The target is a DUF1643 domain-containing protein from Calycomorphotria hydatis.

Target sequence: MEPKVIKKATISQCGMYRYRLDRDWGDSKRIVIVGLNPSTADAQIDDPTVRRCVAFAKQFGFDALTIINLFAFRATKPSVLATVTNPVGPRNNVHIRMAIEESDLVVFAWGATPLAEKRSEFLHGLVDRPACFGHTKFGAPKHPLYLPSCTQLIDYLPCKYPAFA

Starting minibinder sequence: GDDDDDDEDVAAFLKAVLTGSSNEDFRERFRKFKDRFRRKLVRYEQSGNPRRARRAWRKYRRIFRRMRRAYRRYLRRRRRRQ

This is the structural model for those sequences.
């Protein structure tokens, strides 16, 4: 008999922000994946990114998943983030810090975008040894959507971006 | 005061671990603890007082890690007996 997946999402009262999404099928080991921004998933509805993250979490031996994001503003197209007044969200930093504290592993996965350059500094200050699915051409941590199922986690190495090169 | 109430809640949680309360009870105790601290942390971060915010974060981290460690030890003992 398969264990039930407990599904939760923390969405702002106005509906514009999703601060975290949780999928729990055990109590032993939690992976936290940090994306760019949420799309359509909520407490009961998984989008393609959430489905990929759950599959990877199970494959890597975790029994709980939290998805948090650099920006909490819900948008299907990330370009919308540049047009919103507060794409981070007023409670996102607290939710990020709490989720990281709950984690057994933190995976950076926001992809290659100029939007992430300044904002990602907040995450780098909080996580000593982040993992990723791989590095993009410009050294950003790969987004999990469209990656092969055989993809493995590796250390995300900030020194792979030479500080002065 | 409020800090003493937090320590009392931790002690009750750890006692429940030792006496074998239900998993639902542990999840509820974790949820209540996290909700209380989240509201406090949001308030302190918005207040512009970085020393109070840092102190609150250190306390949250210390208490949460202690509770989680105890709970995971409890789960490991249960698995070995099965």
């Amino acid at each position: 008999m398969e264990p039930k997946v407990i599904k939760k999402a923390t969405i702002s009262q106005c509906g514009m922000y999703r601060y975290r999404l949780d999928r729990d099928w055990g109590d032993s080991k939690r992976i936290v994946i940090v994306g760019l921004n949420p799309s359509t998933a909520d407490a009961q509805i998984d989008d393609p990114t959430v489905r990929r993250c759950v599959a990877f979490a199970k494959q890597f031996g975790f029994d709980a998943l939290t998805i948090i994001n650099l920006f909490a503003f819900r948008a299907t197209k990330p370009s919308v983030l540049a047009t919103v007044t507060n794409p981070v969200g007023p409670r996102n930093n607290v939710h990020i810090r709490m989720a990281i504290e709950e984690s057994d592993l933190v995976v950076f996965a926001w992809g290659a975008t100029p939007l992430a350059e300044k904002r990602s500094e907040f995450l780098h200050g909080l996580v000593d040894r982040p993992a990723c699915f791989g590095h993009t051409k410009f050294g950003a941590p790969k987004h999990p959507l469209y990656l092969p199922s055989c993809t493995q986690l590796i250390d995300y190495l900030p020194c792979k971006y030479p500080a002065f090169a | 005061g409020d800090d003493d109430d937090d320590d009392e809640d931790v002690a009750a949680f750890l006692k429940a671990v030792l006496t074998g309360s239900s998993n639902e009870d542990f999840r509820e105790r974790f949820r209540k603890f996290k909700d209380r601290f989240r509201r406090k942390l949001v308030r302190y971060e918005q207040s512009g007082n970085p020393r109070r915010a840092r102190r609150a974060w250190r306390k949250y981290r210390r208490i949460f890690r202690r509770m989680r460690r105890a709970y995971r030890r409890y789960l490991r003992r249960r698995r070995r007996r099965q």

All structures and binding effects described here were computed, not measured.

The first mutant changed the binder's second helix: R to F at position 38 and V to S at position 42. R38 had rested against target H95 and M98, near the like-charged R91, and V42 against target R91 and V94. Predicted affinity decreased sharply. F38 reached all four target residues, but S42 only grazed its partners, suggesting a costly loss of nonpolar contact.

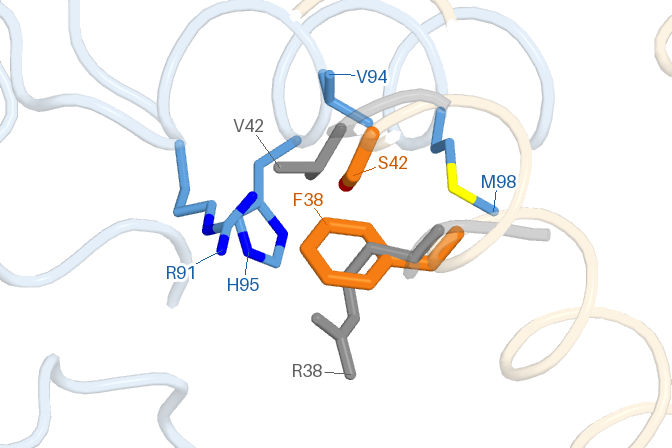
R to F at 38 and V to S at 42 by target R91, V94, H95 and M98, with old side chains gray, new ones orange and target residues blue. These views use one predicted model apiece and draw its polar contacts as dashes; a bond that most other predictions lack is treated as absent in the text.

The starting design, still the parent, next received N to R at position 23 and W to I at position 57. N23 had brushed target D27, while W57, in the third helix, lay against target V94, R97 and M98. The pair was predicted to be beneficial and was carried forward. R23 formed a salt bridge with D27, and I57 traded V94 for target E101. Either charge pairing or the smaller hydrophobe's fit could have helped.

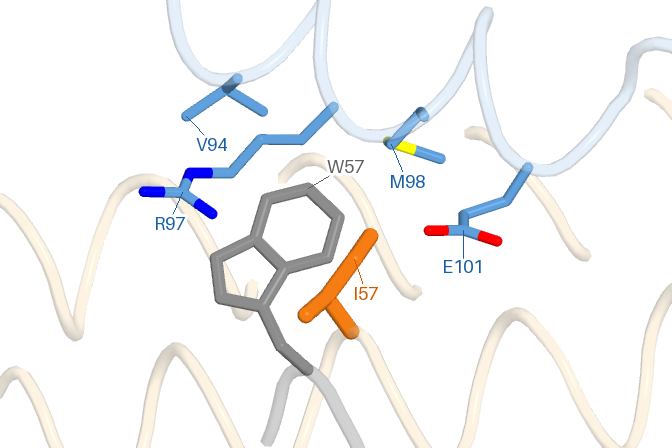
W to I at 57, with target V94, R97, M98 and E101.

F to L at position 37 came with L to F at position 41. F37 had skimmed target M98, and L41 had nestled against target V94 and M98. This mutant came out behind in the prediction. L37 made no lasting contact, F41 made little, and the binder shifted, breaking both salt bridges to target D27. The ring may have been too bulky at 41.

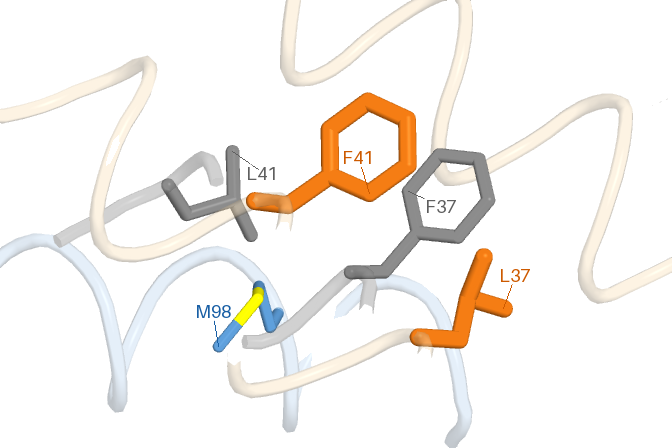
L to F at 41 and F to L at 37 near target M98, with the old binder overlaid on the new pose.

Three mutations followed: K to Q at position 34, R to F at position 38 and Q to D at position 46. K34 had paired with target E102 but sat near target R20, R38 had lain on target H95 and M98 beside R91, and Q46 had no stable partner. Predicted affinity increased, and this mutant became the parent. Q34 hydrogen-bonded to E102, F38 covered target R91, V94, H95 and M98, and D46 formed a salt bridge with R91. Together they probably relieved repulsion from the target's arginines. F38's different fate alongside S42 cast suspicion on that serine.

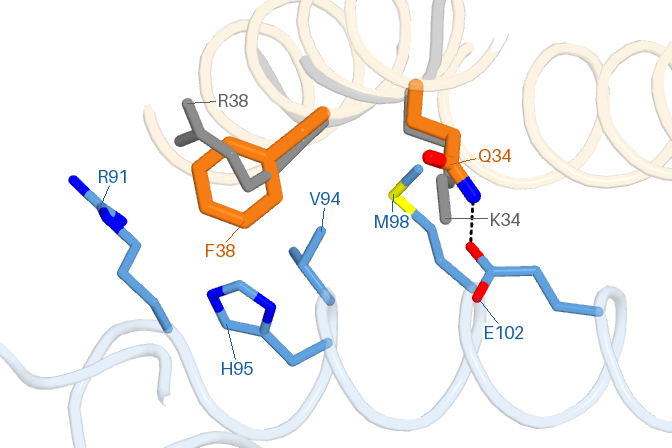
R to F at 38 and K to Q at 34, with target R91, V94, H95, M98 and E102.

Another mutant combined R to E at position 31, K to R at position 40 and V to S at position 42. Only V42 had steady target contacts, with R91 and V94. The predicted effect was strongly negative. No reliable binding arrangement emerged, so new contacts could not be read, though serine at 42 was again a suspect.

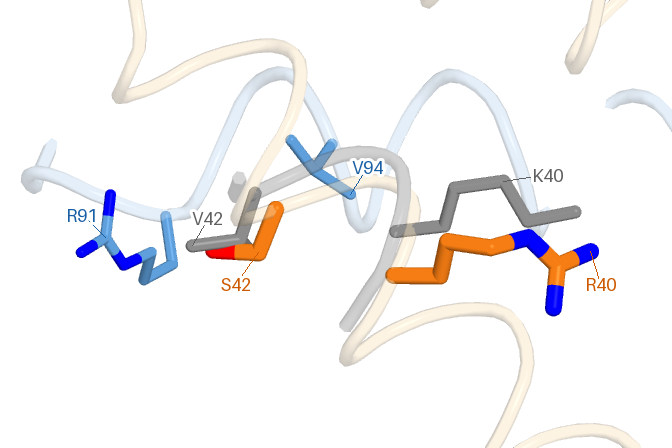
V to S at 42 and K to R at 40, overlaid on the parent's pose near target R91 and V94.

R to E at position 31 was then paired with Y to N at position 71. R31 had no regular partner, whereas Y71 had leaned on target D27 and hydrogen-bonded to it. Predicted affinity was lower. E31 just reached target K8, and N71 scarcely met D27. Asparagine was probably too short to replace tyrosine's ring and hydroxyl.

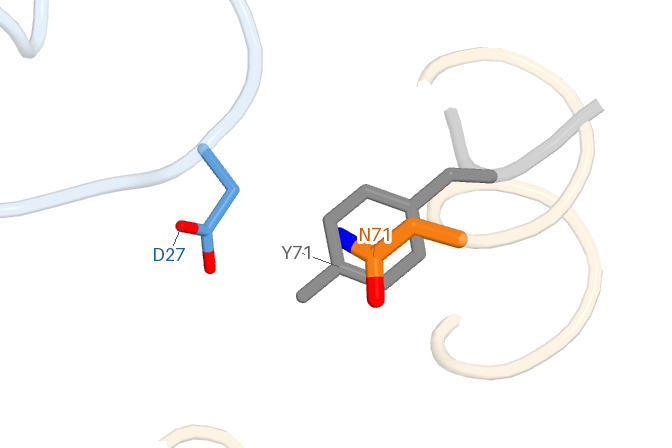
Y to N at 71, with target D27.

Next came L to A at position 41 and R to K at position 72. L41 had contacted target V94 and M98, and R72 had engaged target S28, including its backbone, and paired with target D104. The combination was predicted to be deleterious. A41 only brushed V94, while K72 kept S28 but lost the salt bridge. Both losses plausibly mattered.

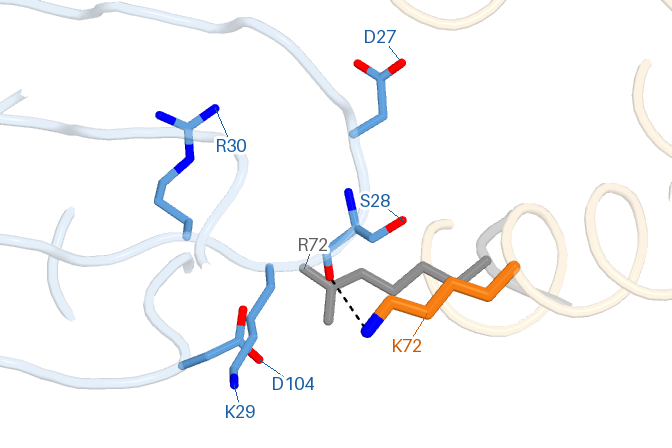
R to K at 72, with target D27, S28 and D104.

R to F at position 29, E to D at position 45 and R to K at position 68 were tested together. R29 had no steady contact, E45 had skirted target P90, R91, N93 and V94, and R68 had bonded to the backbone of target E102 and to D104. Predicted affinity decreased. F29 found no partner and D45 settled against V94, while K68 lost both bonds. Lysine kept the charge but probably lacked arginine's capacity to bridge two acceptors.

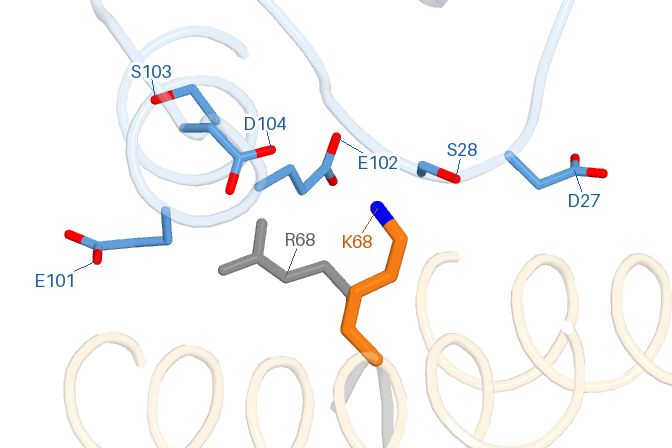
R to K at 68, with target D27, S28, E102 and D104.

The next mutant carried Q to R at position 34 and F to I at position 64. Both old residues had met target E102, Q34 through a hydrogen bond and F64 by lying against it. The prediction placed it behind the parent. R34 gained a salt bridge to E102 but approached target R20, and I64 merely grazed target E101. Repulsion, lost surface contact or both were likely responsible.

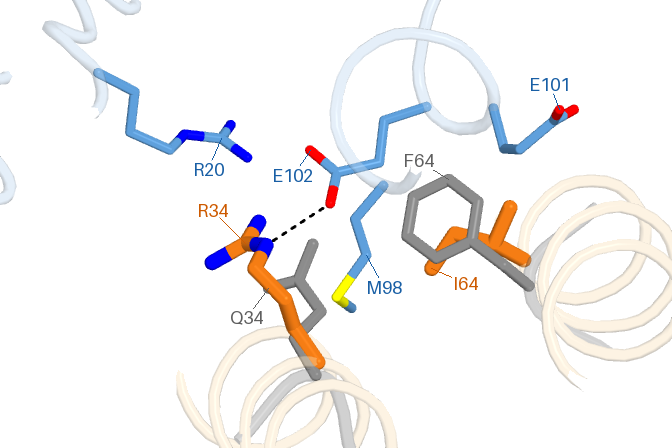
Q to R at 34 and F to I at 64, with target R20, E101 and E102.

Q to R at position 34 reappeared with V to S at position 42 and E to D at position 45. Q34 had bonded to target E102, V42 had rested on target R91 and V94, and E45 had lightly touched that same patch. Predicted affinity was much lower. R34 paired with E102 and D45 with R91, but R34 also neighbored target K8, R20 and R30, and S42 lost V94. The new salt bridges apparently could not offset those costs.

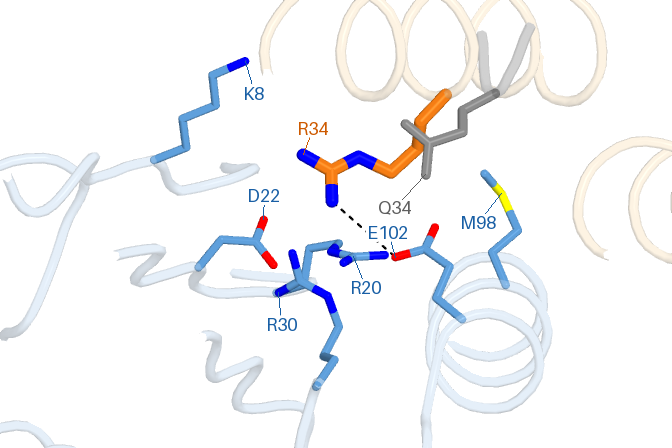
Q to R at 34, with target K8, R20, R30 and E102.

The third helix then received F to M at position 64 and R to E at positions 68 and 72. F64 and R68 had contacted target E102, R72 had held target S28, and both arginines had paired with target D104. These mutations were predicted to be highly deleterious. The complex could not be modelled with confidence, but glutamates facing this acidic patch would probably be repelled.

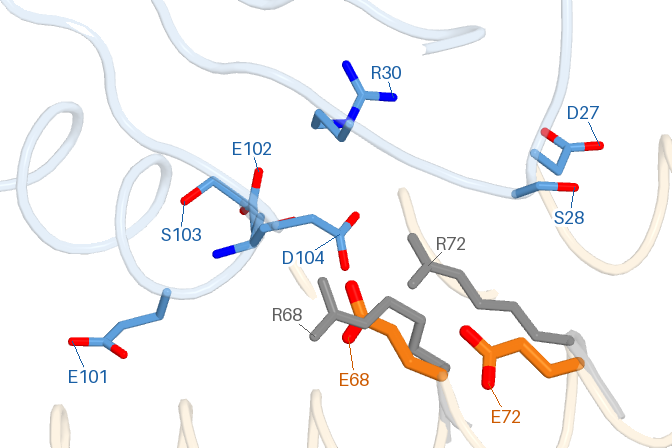
R to E at 68 and 72, overlaid on the parent's pose near target S28, E102 and D104.

In the first helix, D to S at position 7 and E to A at position 8 replaced residues with no steady target contact. The pair was predicted to be neutral, and the parent was retained. Neither new residue engaged the target, which likely explained the indifference.

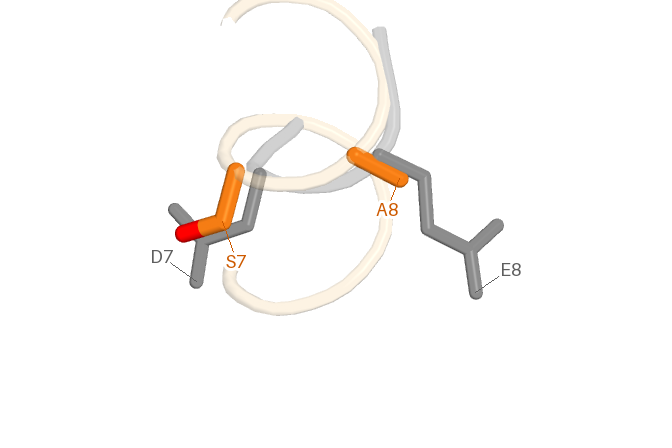
D to S at 7 and E to A at 8, with no target residue near enough to draw.

Q to Y at position 34 accompanied F to Y at position 38. Q34 had bonded to target E102, and F38 had covered target R91, V94, H95 and M98. Predicted affinity decreased steeply. With no trustworthy pose, crowding at 34 and a poorly accommodated hydroxyl at 38 remained conjectures.

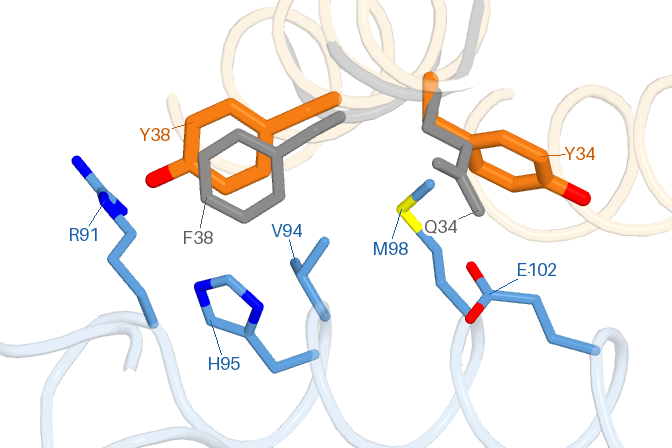
F to Y at 38 and Q to Y at 34, overlaid on the parent's pose near target V94, H95, M98 and E102.

Aliphatic residues came next: F to L at position 38, E to L at position 45 and D to I at position 46. F38 had spanned the target patch from R91 to M98, E45 had brushed its edge, and D46 had paired with target R91. The mutant came out far behind in the prediction. Its placement was uncertain, but losing the ring and the acids near R91 may have been to blame.

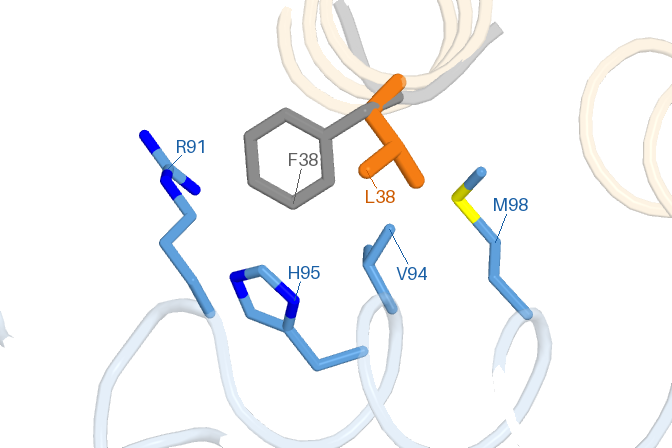
F to L at 38, overlaid on the parent's pose near target R91, V94, H95 and M98.

F to N at position 37 was combined with I to A at position 57. F37 had lightly touched target M98, and I57 had sat against target R97, M98 and E101. The predicted effect was negative. N37 still grazed M98, but A57 kept only R97, so the helices probably covered M98 less well.

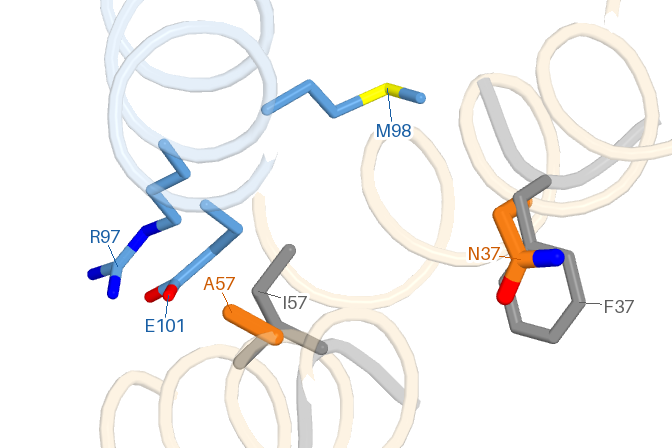
I to A at 57 and F to N at 37, with target R97, M98 and E101.

F to Y at position 64 came with L to Q at position 75. F64 had rested on target E102, and L75 had skimmed target D27. Predicted affinity was lower. Y64 kept its contact, Q75 had none, and binder R72 lost its salt bridge to target D104. The contacts at the mutated positions did not clearly explain the result.

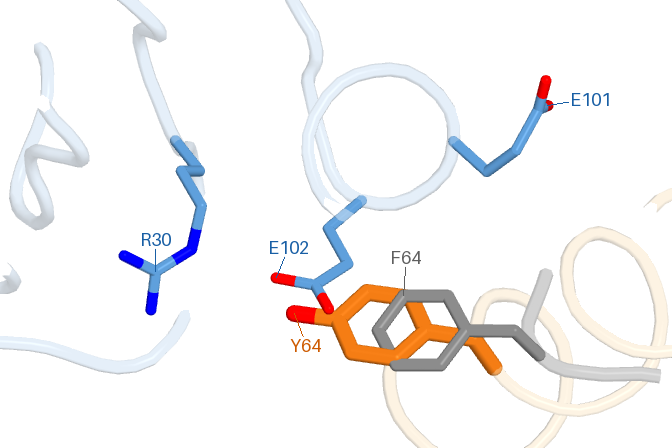
F to Y at 64, with target R30, E101 and E102.

The best design was therefore the fourth mutant, which differed from the start by R23, Q34, F38, D46 and I57 and had a confidently modelled interface.

Final sequence: GDDDDDDEDVAAFLKAVLTGSSREDFRERFRKFQDRFFRKLVRYEDSGNPRRARRAIRKYRRIFRRMRRAYRRYLRRRRRRQ

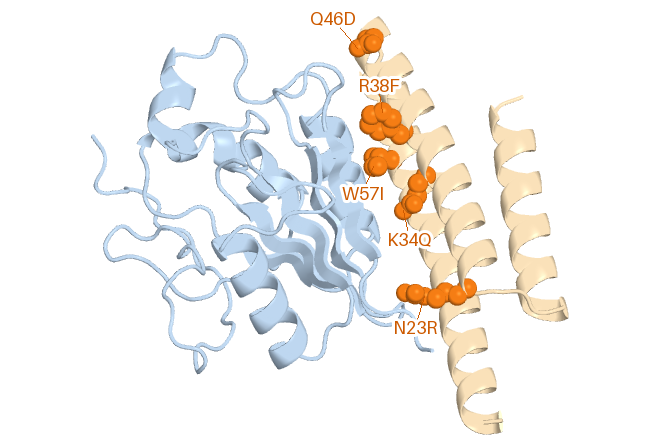
The final complex, with the target pale blue, the binder pale orange and changed side chains as orange spheres.

The predictions favored covering target V94 and M98 with well-fitted hydrophobes: binder F38, L41, V42 and I57. Around these, they favored matched charges, with binder R23 and R27 at target D27, binder R61 and R65 at target E101, binder R68 and R72 at target D104, and binder D46 at target R91. Binder Q34, Y60 and F64 met target E102, and binder Y71 bonded to target D27.

The predictions disfavored mutants with serine at 42, alanine at 41 or 57, an aromatic ring at 41, tyrosine or leucine at 38, arginine at 34 beside target R20, or lysine or glutamate at 68 or 72. Because mutations always came in groups, each single-position preference remained an inference.